Biochemist: The target is an acyl carrier protein from Streptomyces, possibly a single domain of it, and the binder is a nanobody.

Target sequence: MTSTMANSQQTTADKDELRAIVARVLELGTEEVTDDAGFRDDLGVDSLALLEIATQIEAAFGVSLTDDDISAADTLDEIQQLLDKARRSDS

Starting nanobody: DVQLVESGGGVVQPGGSLRLSCVASGYTVSDGATGWYRQAPGKEREKVAHILSNGRTGYADSAKGRFTISRDESKNTVYLQMNSLRPEDTAAYYCRAYVFRLRRSYWGQGTLVTVSS

Structure prediction before any mutation:
């Protein structure tokens, strides 16, 4: 129970921090960066901008993300999946 | 008004070197991400290298070990140093920047590199 609640709160806090990073780099409100908003189609983010966002995520969470994985991701949910994968590999 | 102006292209022999420059105006190069791209005749444009706002760089496999991207903030310029050039490097080379404050990317007009004996 305690472990399950801590993991749920950690995952929610992770996504909120990811949203804040994306919103800050793009100078958007956090309400514009929804979980499934397309970075390219909905938010106008290109591949260079996405790589820059990734560097801030790597710094914030202490993980390493490949340029290829980041370039393939298009939503906040997909970035969360990459973060979860990276943490599993680094532990 | 954002502009990117490439220069430094030319004709060189195989094994030679060239240094390309991308002079930016209308924003500061450290407030964005910059990439060098190239397009050979009949081929798709491909990224060769990038440099991010924090200075982190990345390279395509075809460029690793031969090309170095860098920037000089005092001249607001991003460079591509190209060494050990081969005929396969012949292409038009383009600078591209994503300017975070403007939420937009920009392209330069290109500079031609020809590697031939």
């Amino acid at each position: 129970m305690t472990s399950t609640m801590a993991n749920s709160q950690q995952t929610t806090a992770d996504k909120d921090e990811l949203r804040a990073i994306v919103a800050r780099v793009l100078e958007l409100g956090t309400e514009e960066v929804t979980d499934d908003a397309g970075f390219r189609d909905d938010l106008g983010v290109d591949s260079l901008a996405l790589l820059e966002i990734a560097t801030q995520i790597e710094a914030a969470f202490g993980v390493s993300l490949t340029d290829d994985d980041i370039s393939a991701a298009d939503t906040l949910d997909e970035i969360q999946q990459l973060l979860d994968k990276a943490r599993r590999s680094d532990s | 008004d954002v502009q990117l102006v490439e220069s430094g292209g030319g004709v060189v022999q195989p094994g030679g070197s060239l240094r390309l420059s991308c002079v930016a105006s209308g924003y500061t190069v450290s407030d964005g991400a910059t990439g060098w791209y190239r397009q050979a005749p009949g081929k798709e444009r491909e990224k060769v290298a990038h440099i991010l706002s924090n200075g982190r760089t990345g390279y395509a496999d075809s460029a690793k070990g031969r090309f170095t991207i860098s920037r000089d903030e005092s001249k607001n310029t991003v460079y591509l140093q190209m060494n050990s050039l081969r005929p396969e490097d012949t292409a038009a080379y383009y600078c591209r920047a994503y300017v975070f404050r403007l939420r937009r990317s920009y392209w330069g007009q290109g500079t031609l590199v020809t590697v031939s004996s």

Where is the site?

Structural biologist: It covers target helix residues R24 to L26, L43, S47 to A49, L51, E52, T55, Q56 and D67, plus loop residues E27, L28 and G44 to D46. Numbering is sequential along each chain, the nanobody included. Both the complexes and the binding outcomes are computed predictions, not measurements.

Biochemist: Does Y98→M, in the nanobody's CDR3, impair binding?

Structural biologist: No, predicted binding is left intact. Tyrosine lies against target D46 and A49, while methionine reaches V25, L48 and A49. The trade seems even, so the starting design remains the parent, our best so far.

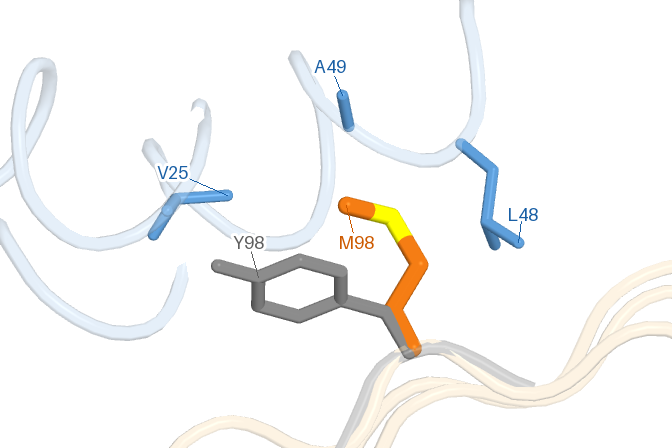
Y98→M beside target V25, L48 and A49, with the old side chain gray, the new one orange and the target blue. Only one of the repeated predictions is pictured each time, with dashes for its possible hydrogen bonds; some don't hold up in repeat predictions, and the text doesn't count them.

Biochemist: Does G35→Q, in CDR1, make it bind better?

Structural biologist: No, it is predicted to bind worse. Glycine only grazes target L48, and glutamine yields no reliable complex. There may be too little room for it.

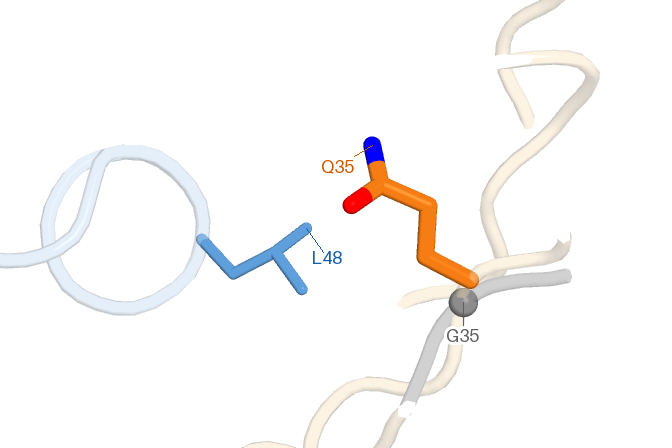
G35→Q near target L48.

Biochemist: How would Y98→P fare against the parent?

Structural biologist: Likely better. Proline gives up tyrosine's contact with target D46 and sits against L48 and A49, while binder N54 meets target T55. Methionine makes these contacts too, without benefit, so proline's compactness or its stiffening of the loop may be what counts. This becomes the parent.

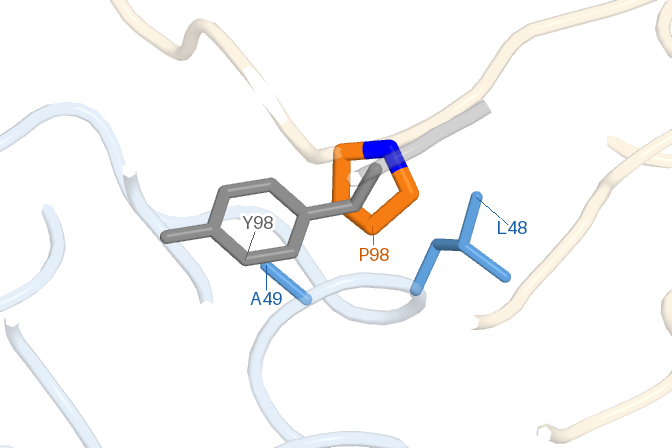
Y98→P with target L48 and A49.

Biochemist: Does G32→K, in CDR1, weaken binding?

Structural biologist: No, it is expected to hold. Glycine just brushes target E52, whereas lysine forms a salt bridge with E27. Binder R101 also pairs with target E32, but binder H50 loses target L51. The new charge pairs bring no net gain, and glycine stays.

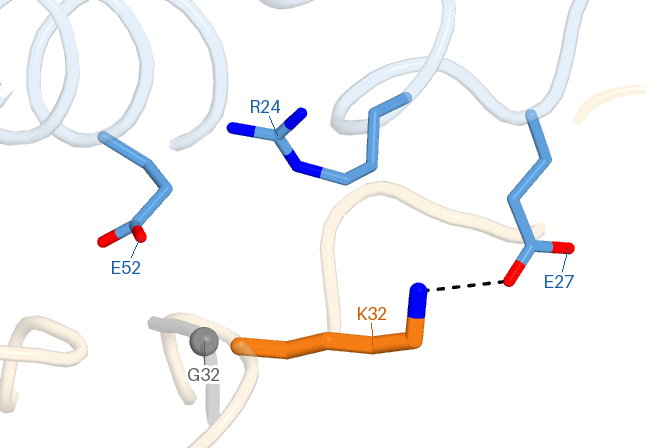
G32→K among target R24, E27 and E52.

Biochemist: Is binding any stronger with H50→N, in CDR2?

Structural biologist: No, the prediction is weaker. Histidine rests on target L48 and L51. With asparagine the nanobody docks differently, hydrogen bonding to the target backbone at D41 and D42. The smaller polar group probably covers those leucines less well.

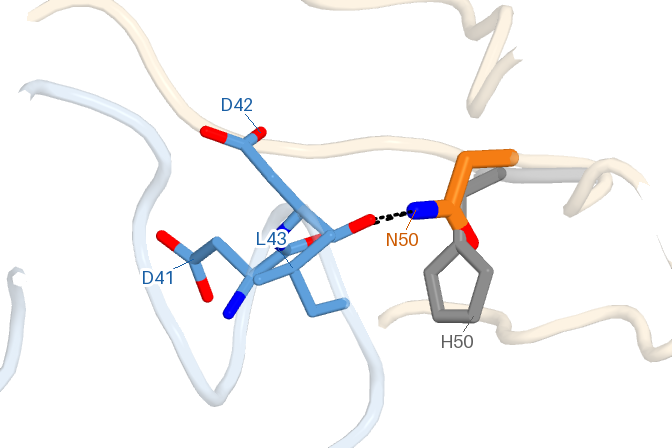
H50→N with target D41, D42 and L43.

Biochemist: Were the binder to carry G32→Q, how would it compare?

Structural biologist: Likely better than the parent. Glutamine only lightly touches target R24, V25 and E52, but binder A33 gains a backbone hydrogen bond to target E52, and binder P98 reaches target V25. The benefit may come through those neighbors. We carry it forward.

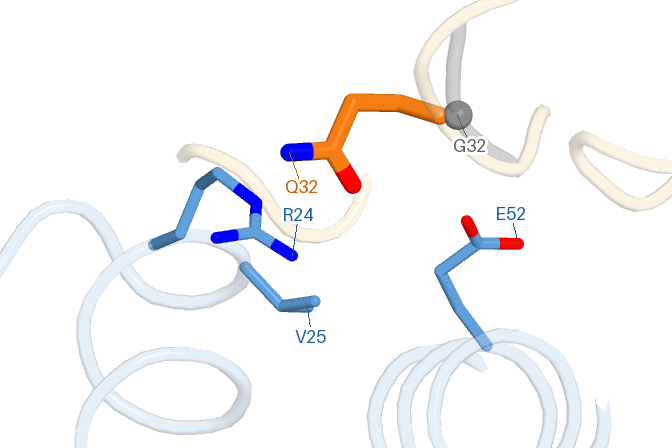
G32→Q near target R24, V25 and E52.

Biochemist: Does P98→F hurt binding?

Structural biologist: Yes, in the prediction it does. Proline nestles among target V25, L48, A49 and E52. Phenylalanine keeps A49 but turns toward G44, V45 and D46, and the nanobody moves, breaking binder V99's contact with target E27. The ring appears too bulky for proline's place.

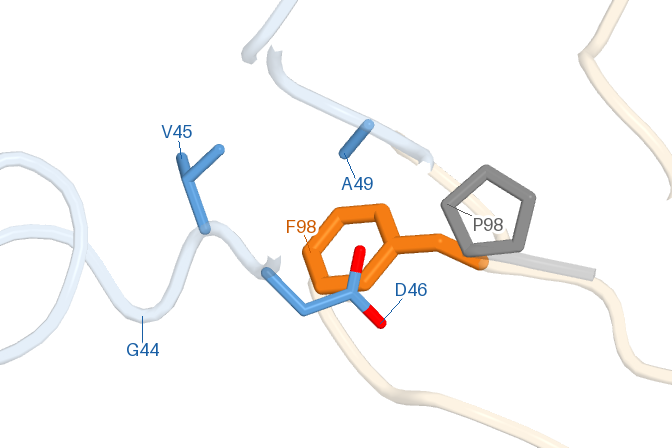
P98→F with target G44, V45, D46 and A49.

Biochemist: Does A33→P, in CDR1, improve binding?

Structural biologist: No, it is predicted to bind far worse. Both residues touch target L48 and E52, but alanine's backbone hydrogen bond to E52 disappears, as fits proline's lack of an amide hydrogen. The nanobody slips, and binder P98 leaves target V25 and A49. Proline may also distort this loop.

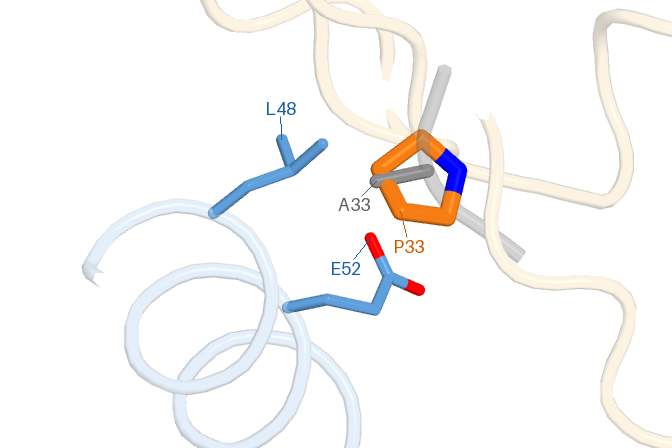
A33→P beside target L48 and E52.

Biochemist: How would F100→L, in CDR3, do?

Structural biologist: Likely better. Phenylalanine hardly reaches target L26 in this parent. Leucine forms a backbone-to-backbone hydrogen bond with it and tucks against L26, L28, L43 and G44, suggesting that a branched aliphatic chain fits this greasy patch more closely. Binder R103 gains a salt bridge to target D46, and binder R104 bonds to the backbone of target L43, though binder A33 loses its hydrogen bond. This is the new parent.

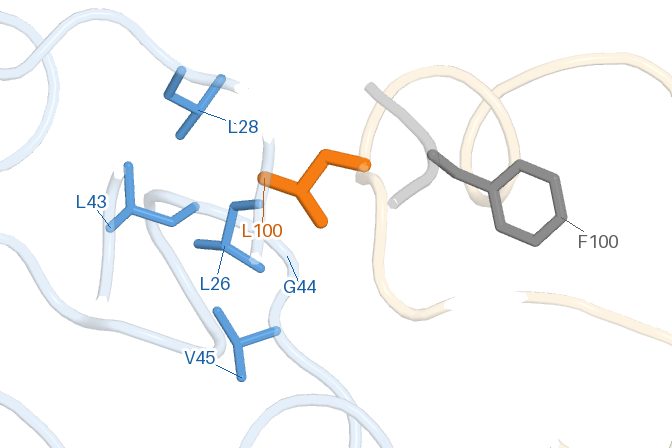
F100→L among target L26, L28, L43, G44 and V45.

Biochemist: Does L52→R, in CDR2, impair binding?

Structural biologist: Yes, severely, by prediction. Leucine lies against target L51. Arginine instead hydrogen bonds to T55 and forms salt bridges with E58 and D67. The nanobody is displaced, and binder Q32 and P98 lose their hold on target V25. Reaching those acids seems to cost the fit elsewhere.

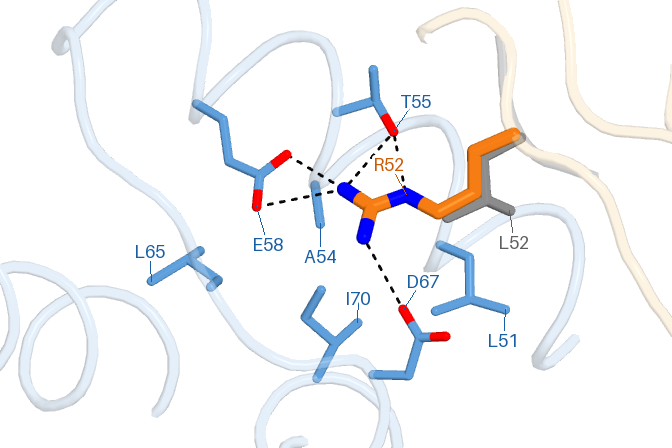
L52→R with target L51, T55, E58 and D67.

Biochemist: Does Q32→E make it bind better?

Structural biologist: No, modelled binding is far worse. In the current parent, glutamine touches target V25 and hydrogen bonds to its backbone. Glutamate only skims target E52, and the nanobody settles differently. A carboxylate cannot donate that bond, and nearby acids probably repel it.

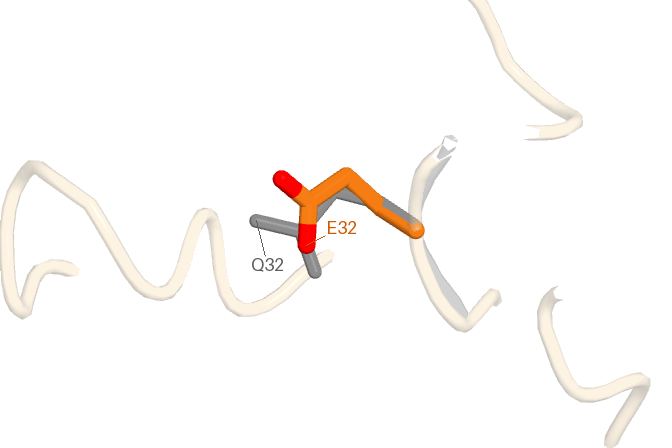
Q32→E, with no target residue close enough to be drawn.

Biochemist: How would P98→F fare now that L100 is present?

Structural biologist: Likely worse than the parent. Of proline's partners, target V25, A49 and E52, phenylalanine retains only A49. As the binder repositions, its Q32 loses the bond to target V25 and its L100 leaves target L28, so the disruption reaches both CDR1 and CDR3.

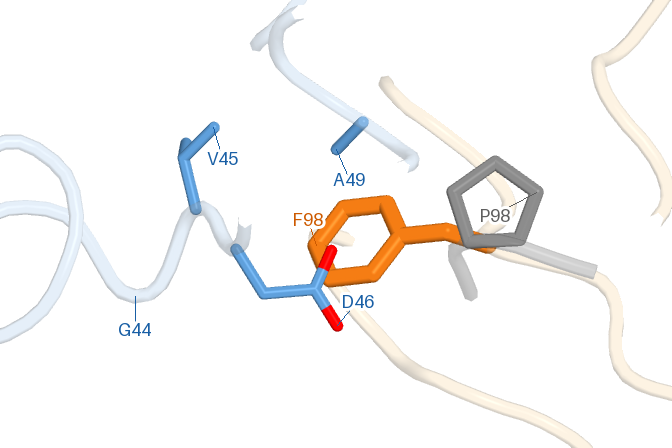
P98→F near target G44, V45, D46 and A49.

Biochemist: Does R103→H, in CDR3, impair binding?

Structural biologist: No, it is predicted to improve it. Arginine's salt bridge to target D46 goes, and histidine makes only glancing contact with D46 and L48. However, the binder's framework residues Y37 and K47 now meet target L48, and binder L100 adds target V45. The shorter side chain may let the framework approach. This variant becomes the parent.

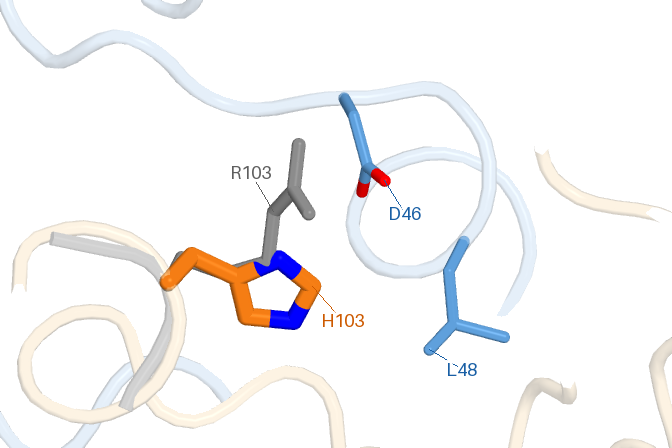
R103→H near target D46 and L48.

Biochemist: With H103 in place, does L52→R help?

Structural biologist: No, the expected binding is far worse. Arginine again abandons target L51 for T55, E58 and D67. The displaced binder loses the hydrogen bonds from its Q32 to target V25 and from its Y37 to target D46. The salt bridges apparently cannot compensate.

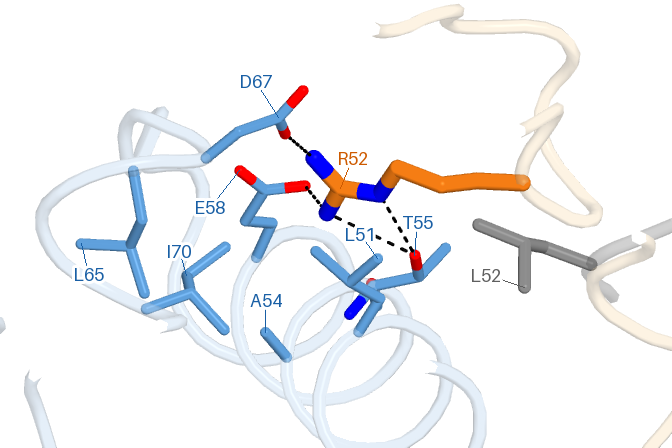
L52→R among target L51, T55, E58 and D67.

Biochemist: And how would P98→F compare with this parent?

Structural biologist: Likely far worse. Phenylalanine keeps target A49 but loses V25 and E52, and binder Y37 comes away from target D46 and L48. With the framework engaged, there may be more to lose when the nanobody moves.

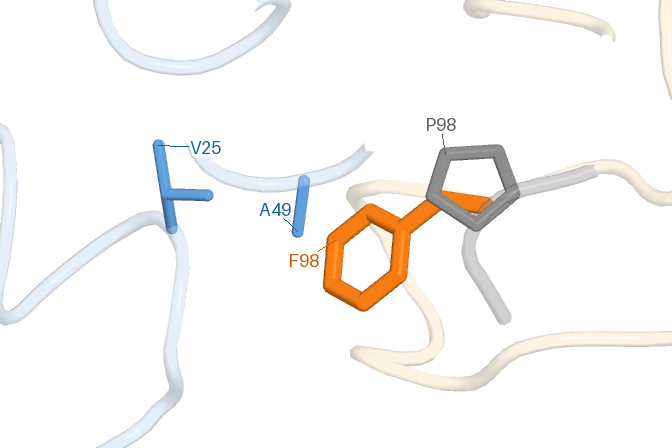
P98→F beside target V25 and A49.

Biochemist: Does restoring the original residue, P98→Y, damage binding?

Structural biologist: Yes, the predicted loss is large. Tyrosine likewise holds only target A49, and binder Q32 and Y37 lose their hydrogen bonds. Both aromatics behave alike, which points to bulk or lost rigidity more than to the hydroxyl.

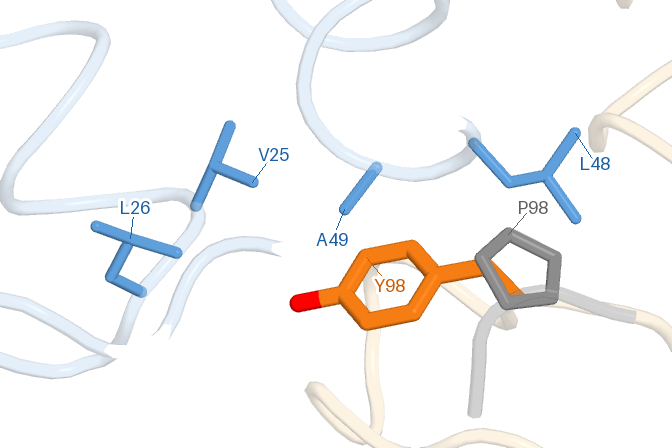
P98→Y with target V25, L26, L48 and A49.

Biochemist: Does S53→R, in CDR2, strengthen binding?

Structural biologist: No, it is computed to be far worse. Serine hydrogen bonds to target E52 through both its backbone and its hydroxyl. Arginine gives no trustworthy complex to inspect, but despite its complementary charge, it is probably too long to reproduce that close arrangement.

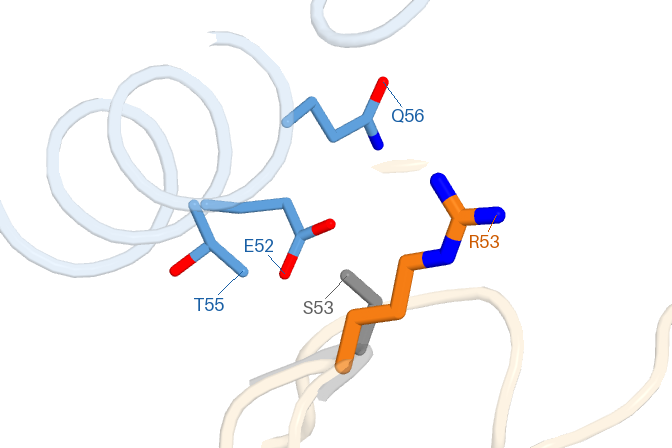
S53→R near target E52, T55 and Q56.

Biochemist: Were the binder to carry Q32→N, how would it fare?

Structural biologist: Likely on par with the parent. Asparagine preserves glutamine's hydrogen bond to the backbone of target V25, so the neutral amide seems to matter more than its reach. Glutamine stays.

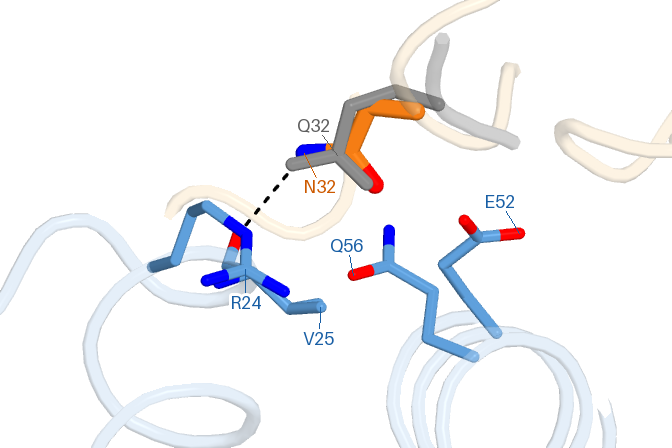
Q32→N with target R24, V25, E52 and Q56.

Biochemist: Does R56→E, in CDR2, impair binding?

Structural biologist: No, predicted binding is about unchanged. Arginine's salt bridge to target D67 is lost, and glutamate finds no lasting partner, suggesting that this pair contributes little. The parent keeps arginine.

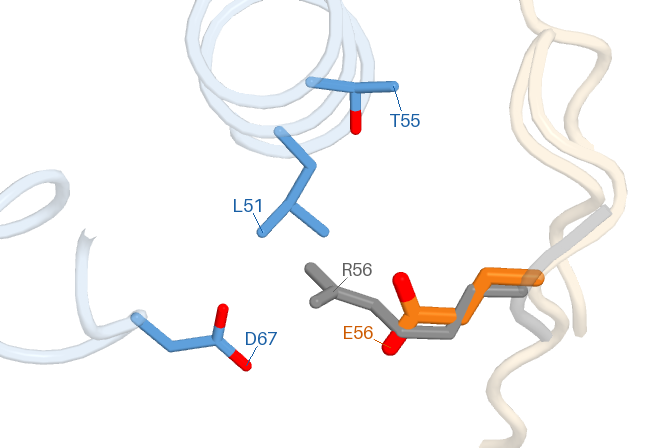
R56→E near target L51, T55 and D67.

Biochemist: Which design comes out best overall?

Structural biologist: The one carrying G32→Q/Y98→P/F100→L/R103→H. It is predicted to bind far better than the start, with a confidently modelled interface.

Its sequence: DVQLVESGGGVVQPGGSLRLSCVASGYTVSDQATGWYRQAPGKEREKVAHILSNGRTGYADSAKGRFTISRDESKNTVYLQMNSLRPEDTAAYYCRAPVLRLHRSYWGQGTLVTVSS

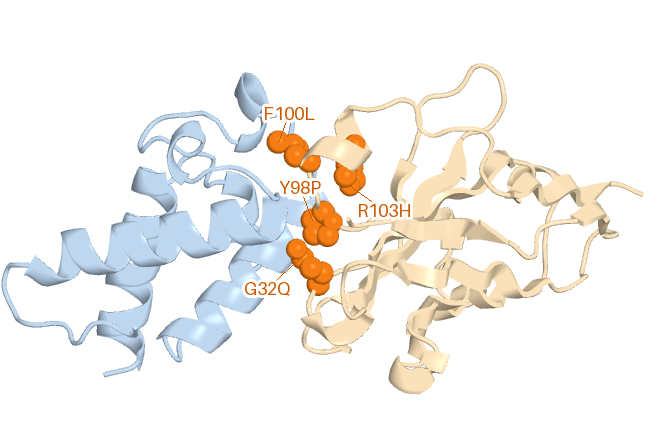
The whole final complex, with the target pale blue, the binder pale orange and the side chains that differ from the start as orange spheres.

Biochemist: So what does this target want from a binder?

Structural biologist: The predictions favor a close fit over its hydrophobic residues, secured by hydrogen bonds. In CDR3, that means a compact proline at binder 98 against target V25, A49 and E52, and leucine at 100 against target L26, L28, L43 and V45. Histidine is preferred to arginine at binder 103, where it accompanies framework contact with target L48.

In CDR1, they favor a neutral amide at binder 32 for the backbone of target V25, with alanine at 33 and glycine at 35. In CDR2, they favor keeping H50 over target L48, L52 against target L51, and the small S53 bonded to target E52.

They disfavor aromatics at binder 98, glutamate at 32, proline at 33, glutamine at 35, asparagine at 50, and arginine at 52 or 53. Although the target is acidic, added salt bridges alone bring no predicted gain, and those from binder 56 and 103 appear dispensable.